# Trial notes: a minibinder against N-acetyltaurine hydrolase

The target is N-acetyltaurine hydrolase, from Bilateria.

Target sequence: MSSLSGKVQTVLGPIHPEQLGRTLTHEHLSMTFECCYCPPPAHQGTLSDAPILMKNLFWVKQNPYSNKENLLLSQEIEAITEEIMIFKAAGGGSIVENTTTGISRDIKMLKKMAEETGVNIISGAGFYVDATHSSSTRSMTVEQLTEVLVNEVLQGADGTNIKCGIIGEIGCSWPLTESEKKVLQATAEAQSQLGCPVNIHPGRNSDAPFHIIQILQEAGADISKTVMSHLDRTIFDETKLLEFAKLGSYLEYDLFGTEMLNYQFNQAVDMPSDNDRIKMLRLLINEGYEDRIVVSHDIHTKNRLLKYGGHGYSHILNNIVPKMLVRGISQQCVDKILLENPKQWLTFK

Starting binder, 94 residues: SDDEDELNELLQELAEAADADNDDQLFFVKNKLYRFIEEVVNELDDDDDDDDVEEFLRQMKQKLKDNGLDKFADYADDLEEEERERRRRRRRRR

Co-folded model of the target and the binder:
Amino acid sequence: MSSLSGKVQTVLGPIHPEQLGRTLTHEHLSMTFECCYCPPPAHQGTLSDAPILMKNLFWVKQNPYSNKENLLLSQEIEAITEEIMIFKAAGGGSIVENTTTGISRDIKMLKKMAEETGVNIISGAGFYVDATHSSSTRSMTVEQLTEVLVNEVLQGADGTNIKCGIIGEIGCSWPLTESEKKVLQATAEAQSQLGCPVNIHPGRNSDAPFHIIQILQEAGADISKTVMSHLDRTIFDETKLLEFAKLGSYLEYDLFGTEMLNYQFNQAVDMPSDNDRIKMLRLLINEGYEDRIVVSHDIHTKNRLLKYGGHGYSHILNNIVPKMLVRGISQQCVDKILLENPKQWLTFK
Amino acid sequence: SDDEDELNELLQELAEAADADNDDQLFFVKNKLYRFIEEVVNELDDDDDDDDVEEFLRQMKQKLKDNGLDKFADYADDLEEEERERRRRRRRRR
Repeated sequence: MSSLSGKVQTVLGPIHPEQLGRTLTHEHLSMTFECCYCPPPAHQGTLSDAPILMKNLFWVKQNPYSNKENLLLSQEIEAITEEIMIFKAAGGGSIVENTTTGISRDIKMLKKMAEETGVNIISGAGFYVDATHSSSTRSMTVEQLTEVLVNEVLQGADGTNIKCGIIGEIGCSWPLTESEKKVLQATAEAQSQLGCPVNIHPGRNSDAPFHIIQILQEAGADISKTVMSHLDRTIFDETKLLEFAKLGSYLEYDLFGTEMLNYQFNQAVDMPSDNDRIKMLRLLINEGYEDRIVVSHDIHTKNRLLKYGGHGYSHILNNIVPKMLVRGISQQCVDKILLENPKQWLTFK
Repeated sequence: SDDEDELNELLQELAEAADADNDDQLFFVKNKLYRFIEEVVNELDDDDDDDDVEEFLRQMKQKLKDNGLDKFADYADDLEEEERERRRRRRRRR
């Protein structure tokens, strides 16, 4: 057991779990996502290079990874700080920032945002998908990767003494690569040493979450401390979702506010609406999994910010919660999803 | 050259992702390649040598074909069309 047992590690240091309040479990507050740039057809190159304007905003919303400025969330520190204050005013208490190595984690900036807003911010140790792994990362042993993860939680990240409070998001593709498998194994080992929460970014295939859980279990991880993220873009079939739920992880619906015709990462799927997401939450609640559900927006592009006409970080609190109540999800279940489940997940064992 | 070495590394990564049917990795790696192609074309356009751009894109499509990756050649085709439009605009100015 680490000295963090019974506490939550924020970028300002450990807090008691009762200090968390309403928690978003999967957000980005400072990152560059250029690794995701998807060039549009060449004749649309002016849209790719353009600033985000009212007249091109619909195109940016339909092609969010094809506008270069849209991928530079790190340019919006002032706007994001203001929008965190809006989240606080809506009754928000905490945000888990899931940016890891490879997508420009800036833990020093996260500390500054926490200080300026008074919202708890929890940063993530680890590595994103294989395409963002350096040659140094790919050459590390599981033992060396474990040491990196443990050090980011206990000592500090990004050359600072500011400490991570989860391992994740840990990036996985489908099929899993060898480098990603080593990182998962190291994640399990570090989690066992630390008693810490884990958040996993699965590949875009309905079998990927199952395979990841198998690897984590075989490597000794506590699945009850693990969030499987992005279920709203990964498992669409209700029967398969309920099979996954039996494995005991937290079930994260984290793309609230993302309603789009064109999902550039996987054009074979229809991205669900927020109403579809609420329907799936009701299914999980009715099947007895209300203690496993966590929710977020996964904001990672400028067009999702209020500054650019998006939904911002307050969308769940201001819009989704009222809709959940209208759709028959009790206030008690809302409180589990937003307060109790994140508290249980984020508290070190 | 440094550009040729970078290109060969990108082609190897792309081939590995394609062989694995890893659509997540294919998304990232193909876009790295497309960005590389865009950067080289922009450098050649700064020198104002239309034959160099066309030769590069032809060579790029051949390298993709040689590696079994010709399904990713559509971006090079798009850039060739844009280059032809740019040449037509320049000729009209004269």

The structures and the binding outcomes below are computed, not measured, and any of them may be wrong.

## 1. Trial 1: E4D + D24E + E80Q + E82V

E4D + D24E + E80Q + E82V renders the binder far less potent at binding the target, by prediction. The running best stays the starting design. There, D24 on helix 2 forms a salt bridge with target R204, and its side chain H-bonds to the backbone of target W174 and R204. E82 on helix 4 lies against target A42, while E4 and E80 have no steady contact. With the mutations, the model finds no reliable placement for the binder. Glutamate keeps the charge of D24 but is longer, so it may not fit the same tight set of contacts. The loss can't be pinned on any one of the four.

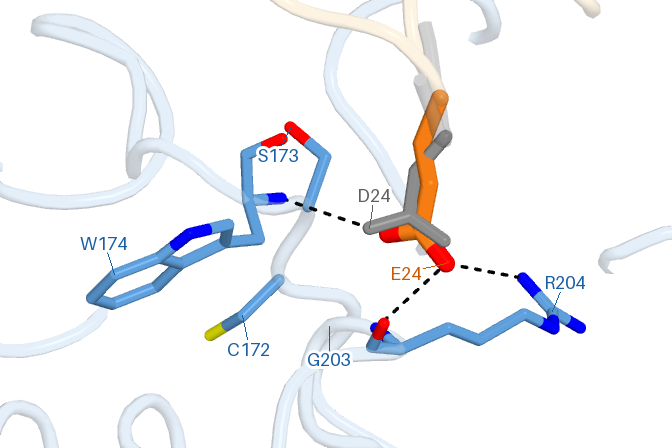
Close-up of D24E, with the old side chain in gray, the new one in orange and target residues C172, S173, W174, G203 and R204 in blue. Throughout, dashed lines are the polar contacts of just the one model drawn; only those that persist from model to model count as bonds in the text.

## 2. Trial 2: E13L + F28Y + N31L + L79H

Due to E13L + F28Y + N31L + L79H, the predicted interaction is severely undermined, and the running best is unchanged. In it, F28 on helix 2 sits among target C35, C36, V129, A131 and F265. N31, one turn further on, H-bonds through its side chain to the backbone of target Y37 and also touches C38. E13 and L79 only graze the target. The variant has no dependable pose. Leucine can't form the H-bond of N31, which may be part of the loss, but the trial doesn't separate the four mutations.

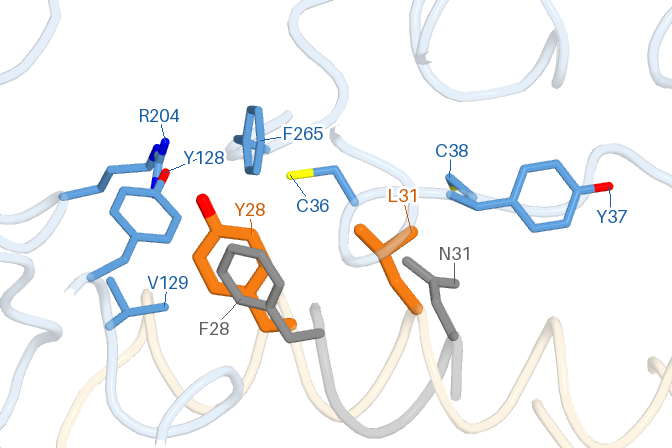
Close-up of F28Y and N31L, laid onto the earlier design's pose, with target residues C36, Y37, C38, Y128, V129, R204 and F265.

## 3. Trial 3: D24Y + D78H

The interaction made by the D24Y + D78H variant is predicted to lose a great deal of strength against the running best, which stays as it was. D24 holds target R204 by charge and also lies against S173 and G203; D78 on helix 4 rests on target A42. Tyrosine is bulky and has no negative charge, so it can't replace the salt bridge to R204. That is a likely reason for the loss of a clear pose, though D78H may contribute.

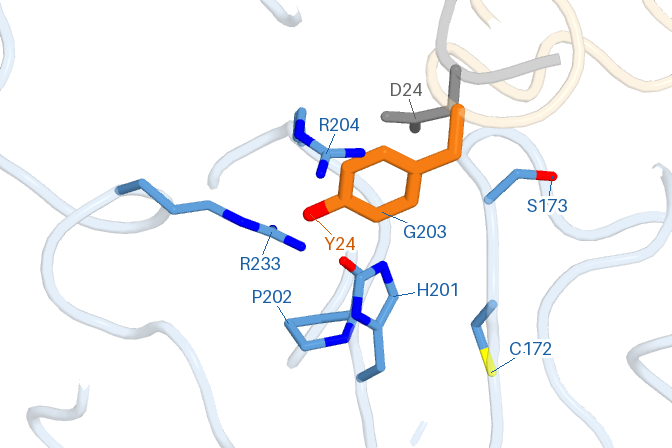
Close-up of D24Y, laid onto the earlier design's pose, with target residues C172, S173, H201, P202, G203, R204 and R233.

## 4. Trial 4: E13L + F28Y + V29R + Y34N

E13L + F28Y + V29R + Y34N, mostly within the binding region, strongly disfavors predicted binding to the target. The running best remains the start. Its Y34 on helix 2 lies against target P39, and F28 fills the patch around C36 and V129. V29 has no steady contact, and E13 comes only marginally near R138. Asparagine is smaller than tyrosine and lacks its ring, so it probably covers P39 less well. No pose emerges for the variant, and the four effects remain tangled.

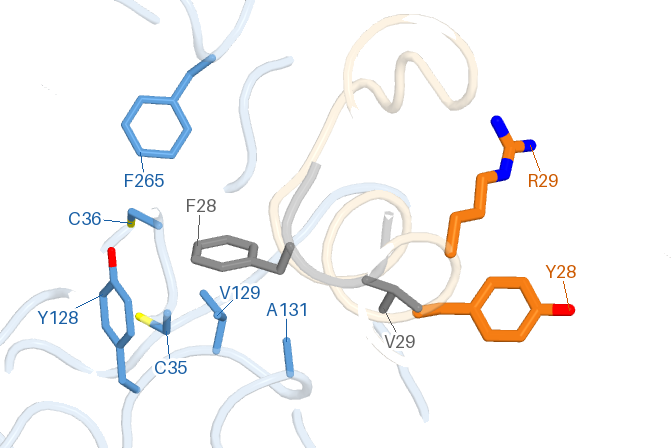
Close-up of F28Y and V29R, laid onto the earlier design's pose, with target residues C35, C36, Y128, V129, A131 and F265.

## 5. Trial 5: D21L + D45G + Q59K + D77E

D21L + D45G + Q59K + D77E probably impairs binding badly, so the running best carries on unaltered. Only D21, in the loop before helix 2, comes near the target, lightly brushing W174 and P175. D45, Q59 and D77 have no steady contact. The contacts therefore explain little of the predicted collapse. An indirect effect on the binder's own fold is possible, since glycine tends to loosen a helix and D45 is on one, but nothing here tests it.

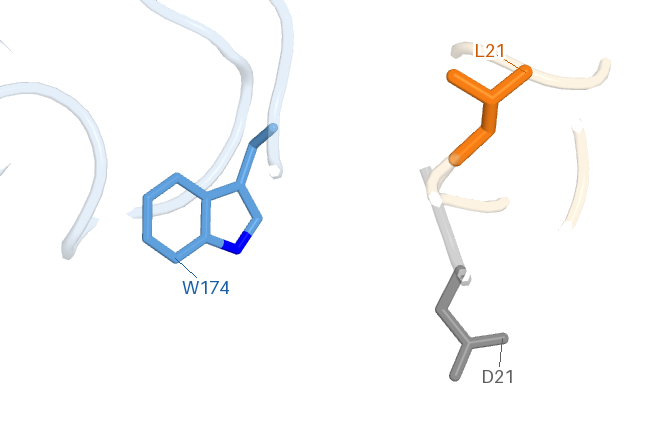
Close-up of D21L, laid onto the earlier design's pose, with target residue W174.

## 6. Trial 6: F27W + E38Q

F27W + E38Q renders the binder more potent at binding the target, by prediction, and both mutations are carried forward. F27 on helix 2 lies against target C36, C38, Q264 and F265. W27 keeps all four contacts and adds a side-chain H-bond to the backbone of Q264. E38, at the far end of the interface, gives up its salt bridge with target K68; Q38 instead H-bonds to Y37 and touches P39. Tryptophan offers both a large aromatic face and a polar N-H, which plausibly suits this mixed patch. The two mutations arrive together, so their shares are unknown.

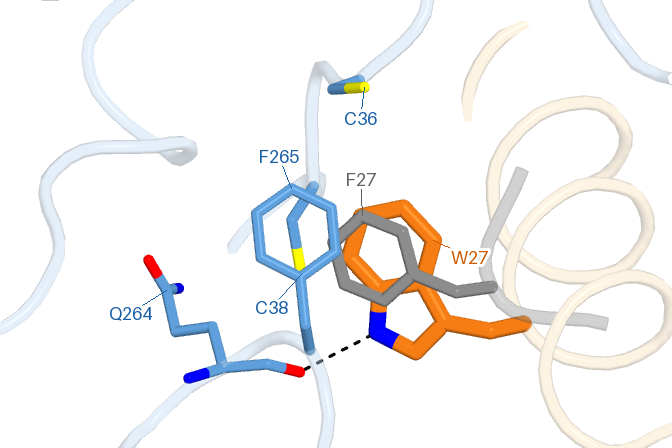
Close-up of F27W, with target residues C36, C38, Q264 and F265.

## 7. Trial 7: F28L + Y34D + D78G + L79I

Due to F28L + Y34D + D78G + L79I, the predicted interaction is heavily undermined. The running best is still the design from trial 6. In it, F28 covers target C36, V129 and A131, Y34 lies on P39, and L79 on helix 4 touches A42, with D78 only just in reach of the same alanine. The variant loses its defined pose. Leucine and aspartate both remove an aromatic ring from helix 2, which may weaken its hold, but the helix 4 mutations could matter too.

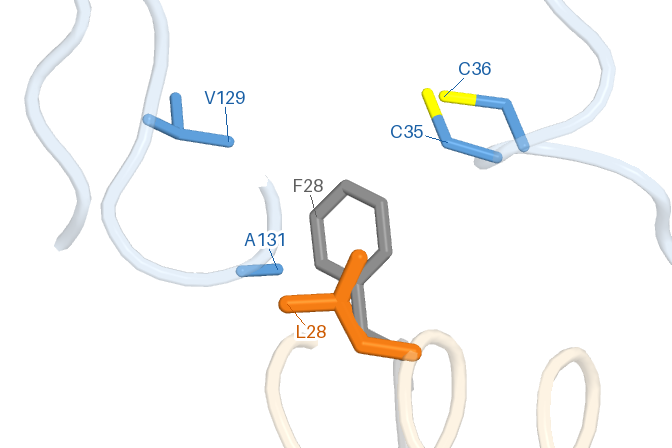
Close-up of F28L, laid onto the earlier design's pose, with target residues C35, C36, V129 and A131.

## 8. Trial 8: D3I + D24E + Y34K + E82V

The interaction made by the D3I + D24E + Y34K + E82V variant is predicted to lose much of its strength against the running best, which is kept. D24 still pairs with target R204, Y34 with P39, and E82 with A42 and H43; D3 touches nothing steadily. The model can't place the variant. Lysine swaps the ring at P39 for a flexible charged chain, a plausible weakness. D24E and E82V also appeared together in trial 1, so neither has been tested without the other.

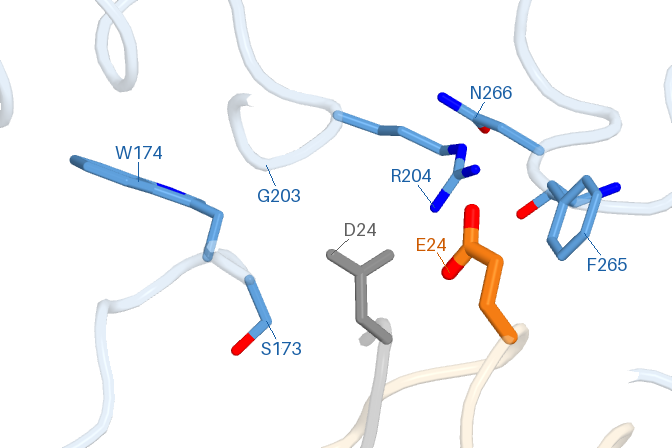
Close-up of D24E, laid onto the earlier design's pose, with target residues S173, W174, G203, R204, F265 and N266.

## 9. Trial 9: F28Y + V40T + R88E + R89E

F28Y + V40T + R88E + R89E favors predicted binding to the target, and all four mutations join the running best. Y28 keeps the contacts of F28 with target C36, V129 and A131. V40, R88 and R89 have no steady contact before or after. Elsewhere, D24 regains its side-chain H-bond to the backbone of R204, and Q25 one to D130, while Y75 loses its H-bond to the backbone of P40. Tyrosine preserves the aromatic ring, which may be why this patch tolerates it. The contacts don't show which mutation brings the gain.

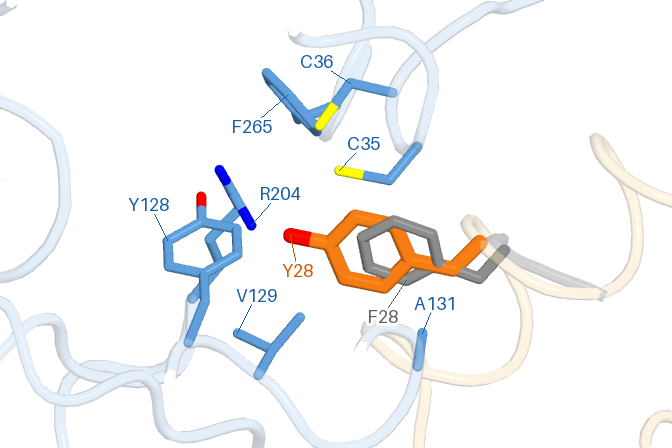
Close-up of F28Y, with target residues C35, C36, Y128, V129, A131, R204 and F265.

## 10. Trial 10: K32E + Y34W

K32E + Y34W probably impairs binding by a wide margin, and the running best holds. K32 on helix 2 H-bonds through its side chain to the backbone of target A131, and Y34 lies on P39. Neither contact can be followed in the variant, which has no trustworthy pose. K32E reverses the charge and removes the lysine's H-bond donor, a possible cause. Tryptophan is still aromatic but larger, and may not fit where tyrosine did.

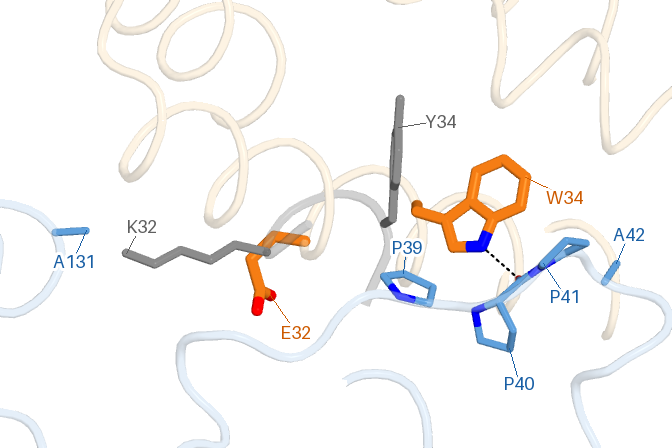
Close-up of Y34W and K32E, with target residues P39, P40, P41, A42 and A131.

## 11. Trial 11: D5A + D21G + V29R + R35A

D5A + D21G + V29R + R35A renders the binder more potent at binding the target, by prediction, and all four mutations are carried forward. V29 had no steady contact; R29 forms a salt bridge with target D130 and touches A131, despite lying near the like-charged R138. R35 had a salt bridge with target E34 but sat close to positive K68; A35 keeps only the contact with Y37. G21 grazes W174 and P175 as D21 did, and residue 5 stays out of contact. The new pairing of opposite charges at D130 is a reasonable explanation, though not an isolated one.

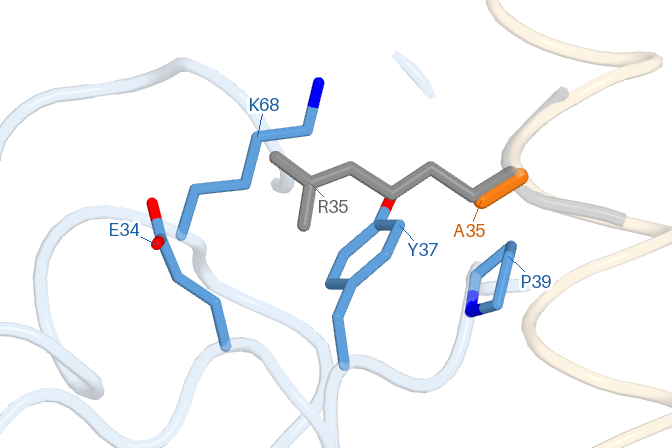
Close-up of R35A, with target residues E34, Y37, P39 and K68.

## 12. Trial 12: A20R + G21L + D78Y + E82L

Due to A20R + G21L + D78Y + E82L, the predicted interaction is drastically undermined, and the running best stays. In it, D78 H-bonds through its side chain to the backbone of target A42, and E82 touches A42 and H43. A20 and G21 lie at the fringe, near P175. The variant yields no usable pose. Leucine can't keep any polar or charged interaction E82 has near H43, and tyrosine is much bulkier than D78. Either could contribute, as could the two mutations near the loop.

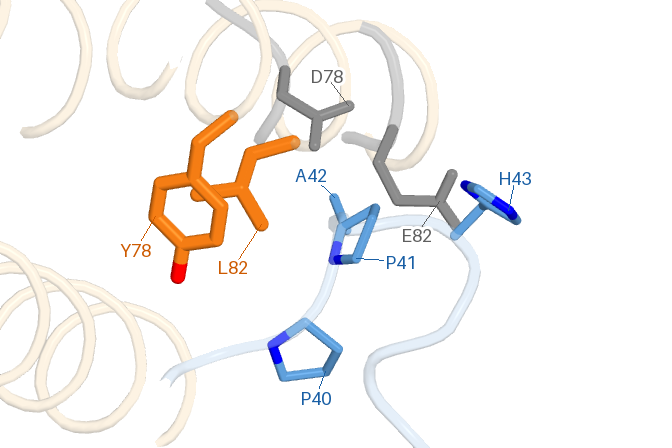
Close-up of D78Y and E82L, laid onto the earlier design's pose, with target residues P40, P41, A42 and H43.

## 13. Trial 13: W27T + N31E + D78W + E82L

The interaction made by the W27T + N31E + D78W + E82L variant is predicted to lose most of its strength against the running best, which doesn't change. W27 spans target C36, C38, Q264 and F265, and N31 touches C38 and P39. On helix 4, D78 and E82 meet A42. No convincing pose survives. Threonine is far smaller than tryptophan and has no ring, so it probably leaves much of that patch uncovered; the other three mutations may add to the loss.

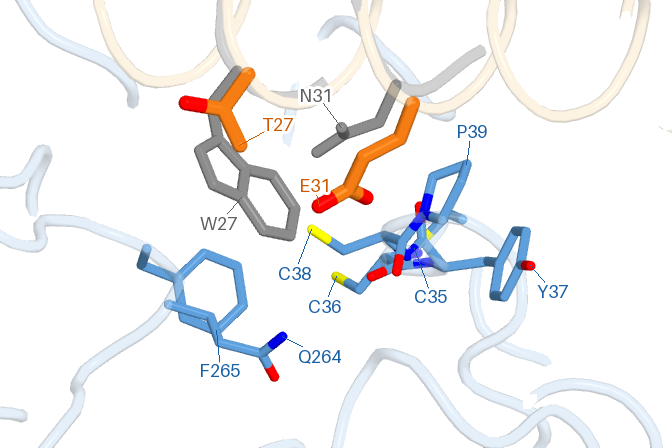
Close-up of W27T and N31E, laid onto the earlier design's pose, with target residues C35, C36, Y37, C38, P39, Q264 and F265.

## 14. Trial 14: L79Q + R86H

L79Q + R86H has a roughly neutral influence on predicted binding to the target, and neither mutation is carried forward. L79 on helix 4 touches target A42, and Q79 does the same. Residue 86 has no steady contact in either form. Q38 gains an H-bond to target S48, with no clear benefit to the prediction. A42 is a small contact point, which may be why it accepts either side chain.

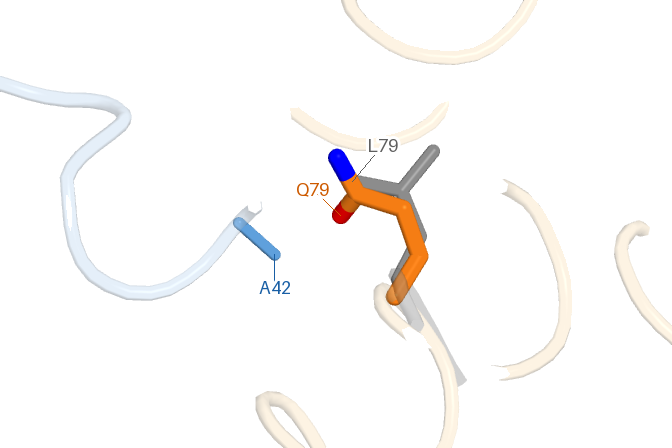
Close-up of L79Q, with target residue A42.

## The best design

The overall best is the design from trial 11, predicted to bind far better than the start.

Final binder: SDDEAELNELLQELAEAADAGNDDQLWYRKNKLYAFIQETVNELDDDDDDDDVEEFLRQMKQKLKDNGLDKFADYADDLEEEERERREERRRRR

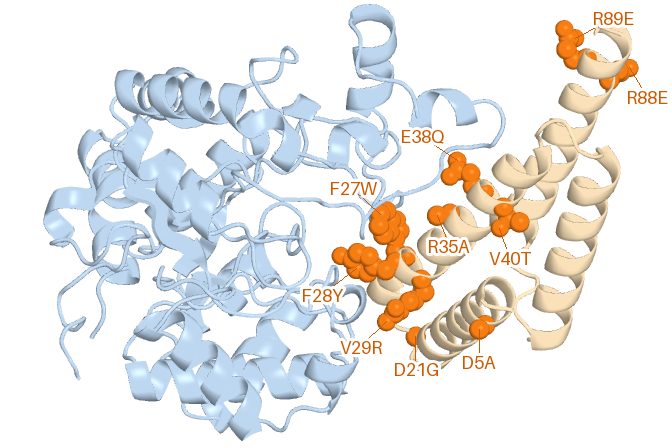
The whole final complex, with the target in pale blue, the binder in pale orange and the side chains that differ from the start as orange spheres.

## What this target wants from a binder

Helix 2 carries most of the interface. The predictions favor a large aromatic at 27, where tryptophan covers target C36, C38, Q264 and F265. They also favor an aromatic at 28, against C36, V129 and A131: tyrosine is accepted in one trial, though it also appears in two failed combinations, and leucine fails in its only one. At 34, keep tyrosine against P39, since asparagine, aspartate, lysine and tryptophan all sit in failed variants.

Charge matters at the edges. Aspartate at 24 suits R204, and neither glutamate nor tyrosine has replaced it successfully. Arginine at 29 can pair with D130, but it also appears in one failed combination. At 38, glutamine serves in the best design without a salt bridge to K68.

On helix 4, keep D78 and E82 near A42 and H43. Every replacement there belongs to a failed variant, including valine or leucine at 82 and bulky aromatics at 78. Position 79 looks more forgiving, at least toward glutamine. In the loop, glycine at 21 is tolerated, while leucine appears only in failures.

Most of these mutations were tried in groups, so the lessons about single positions are leanings, not proofs.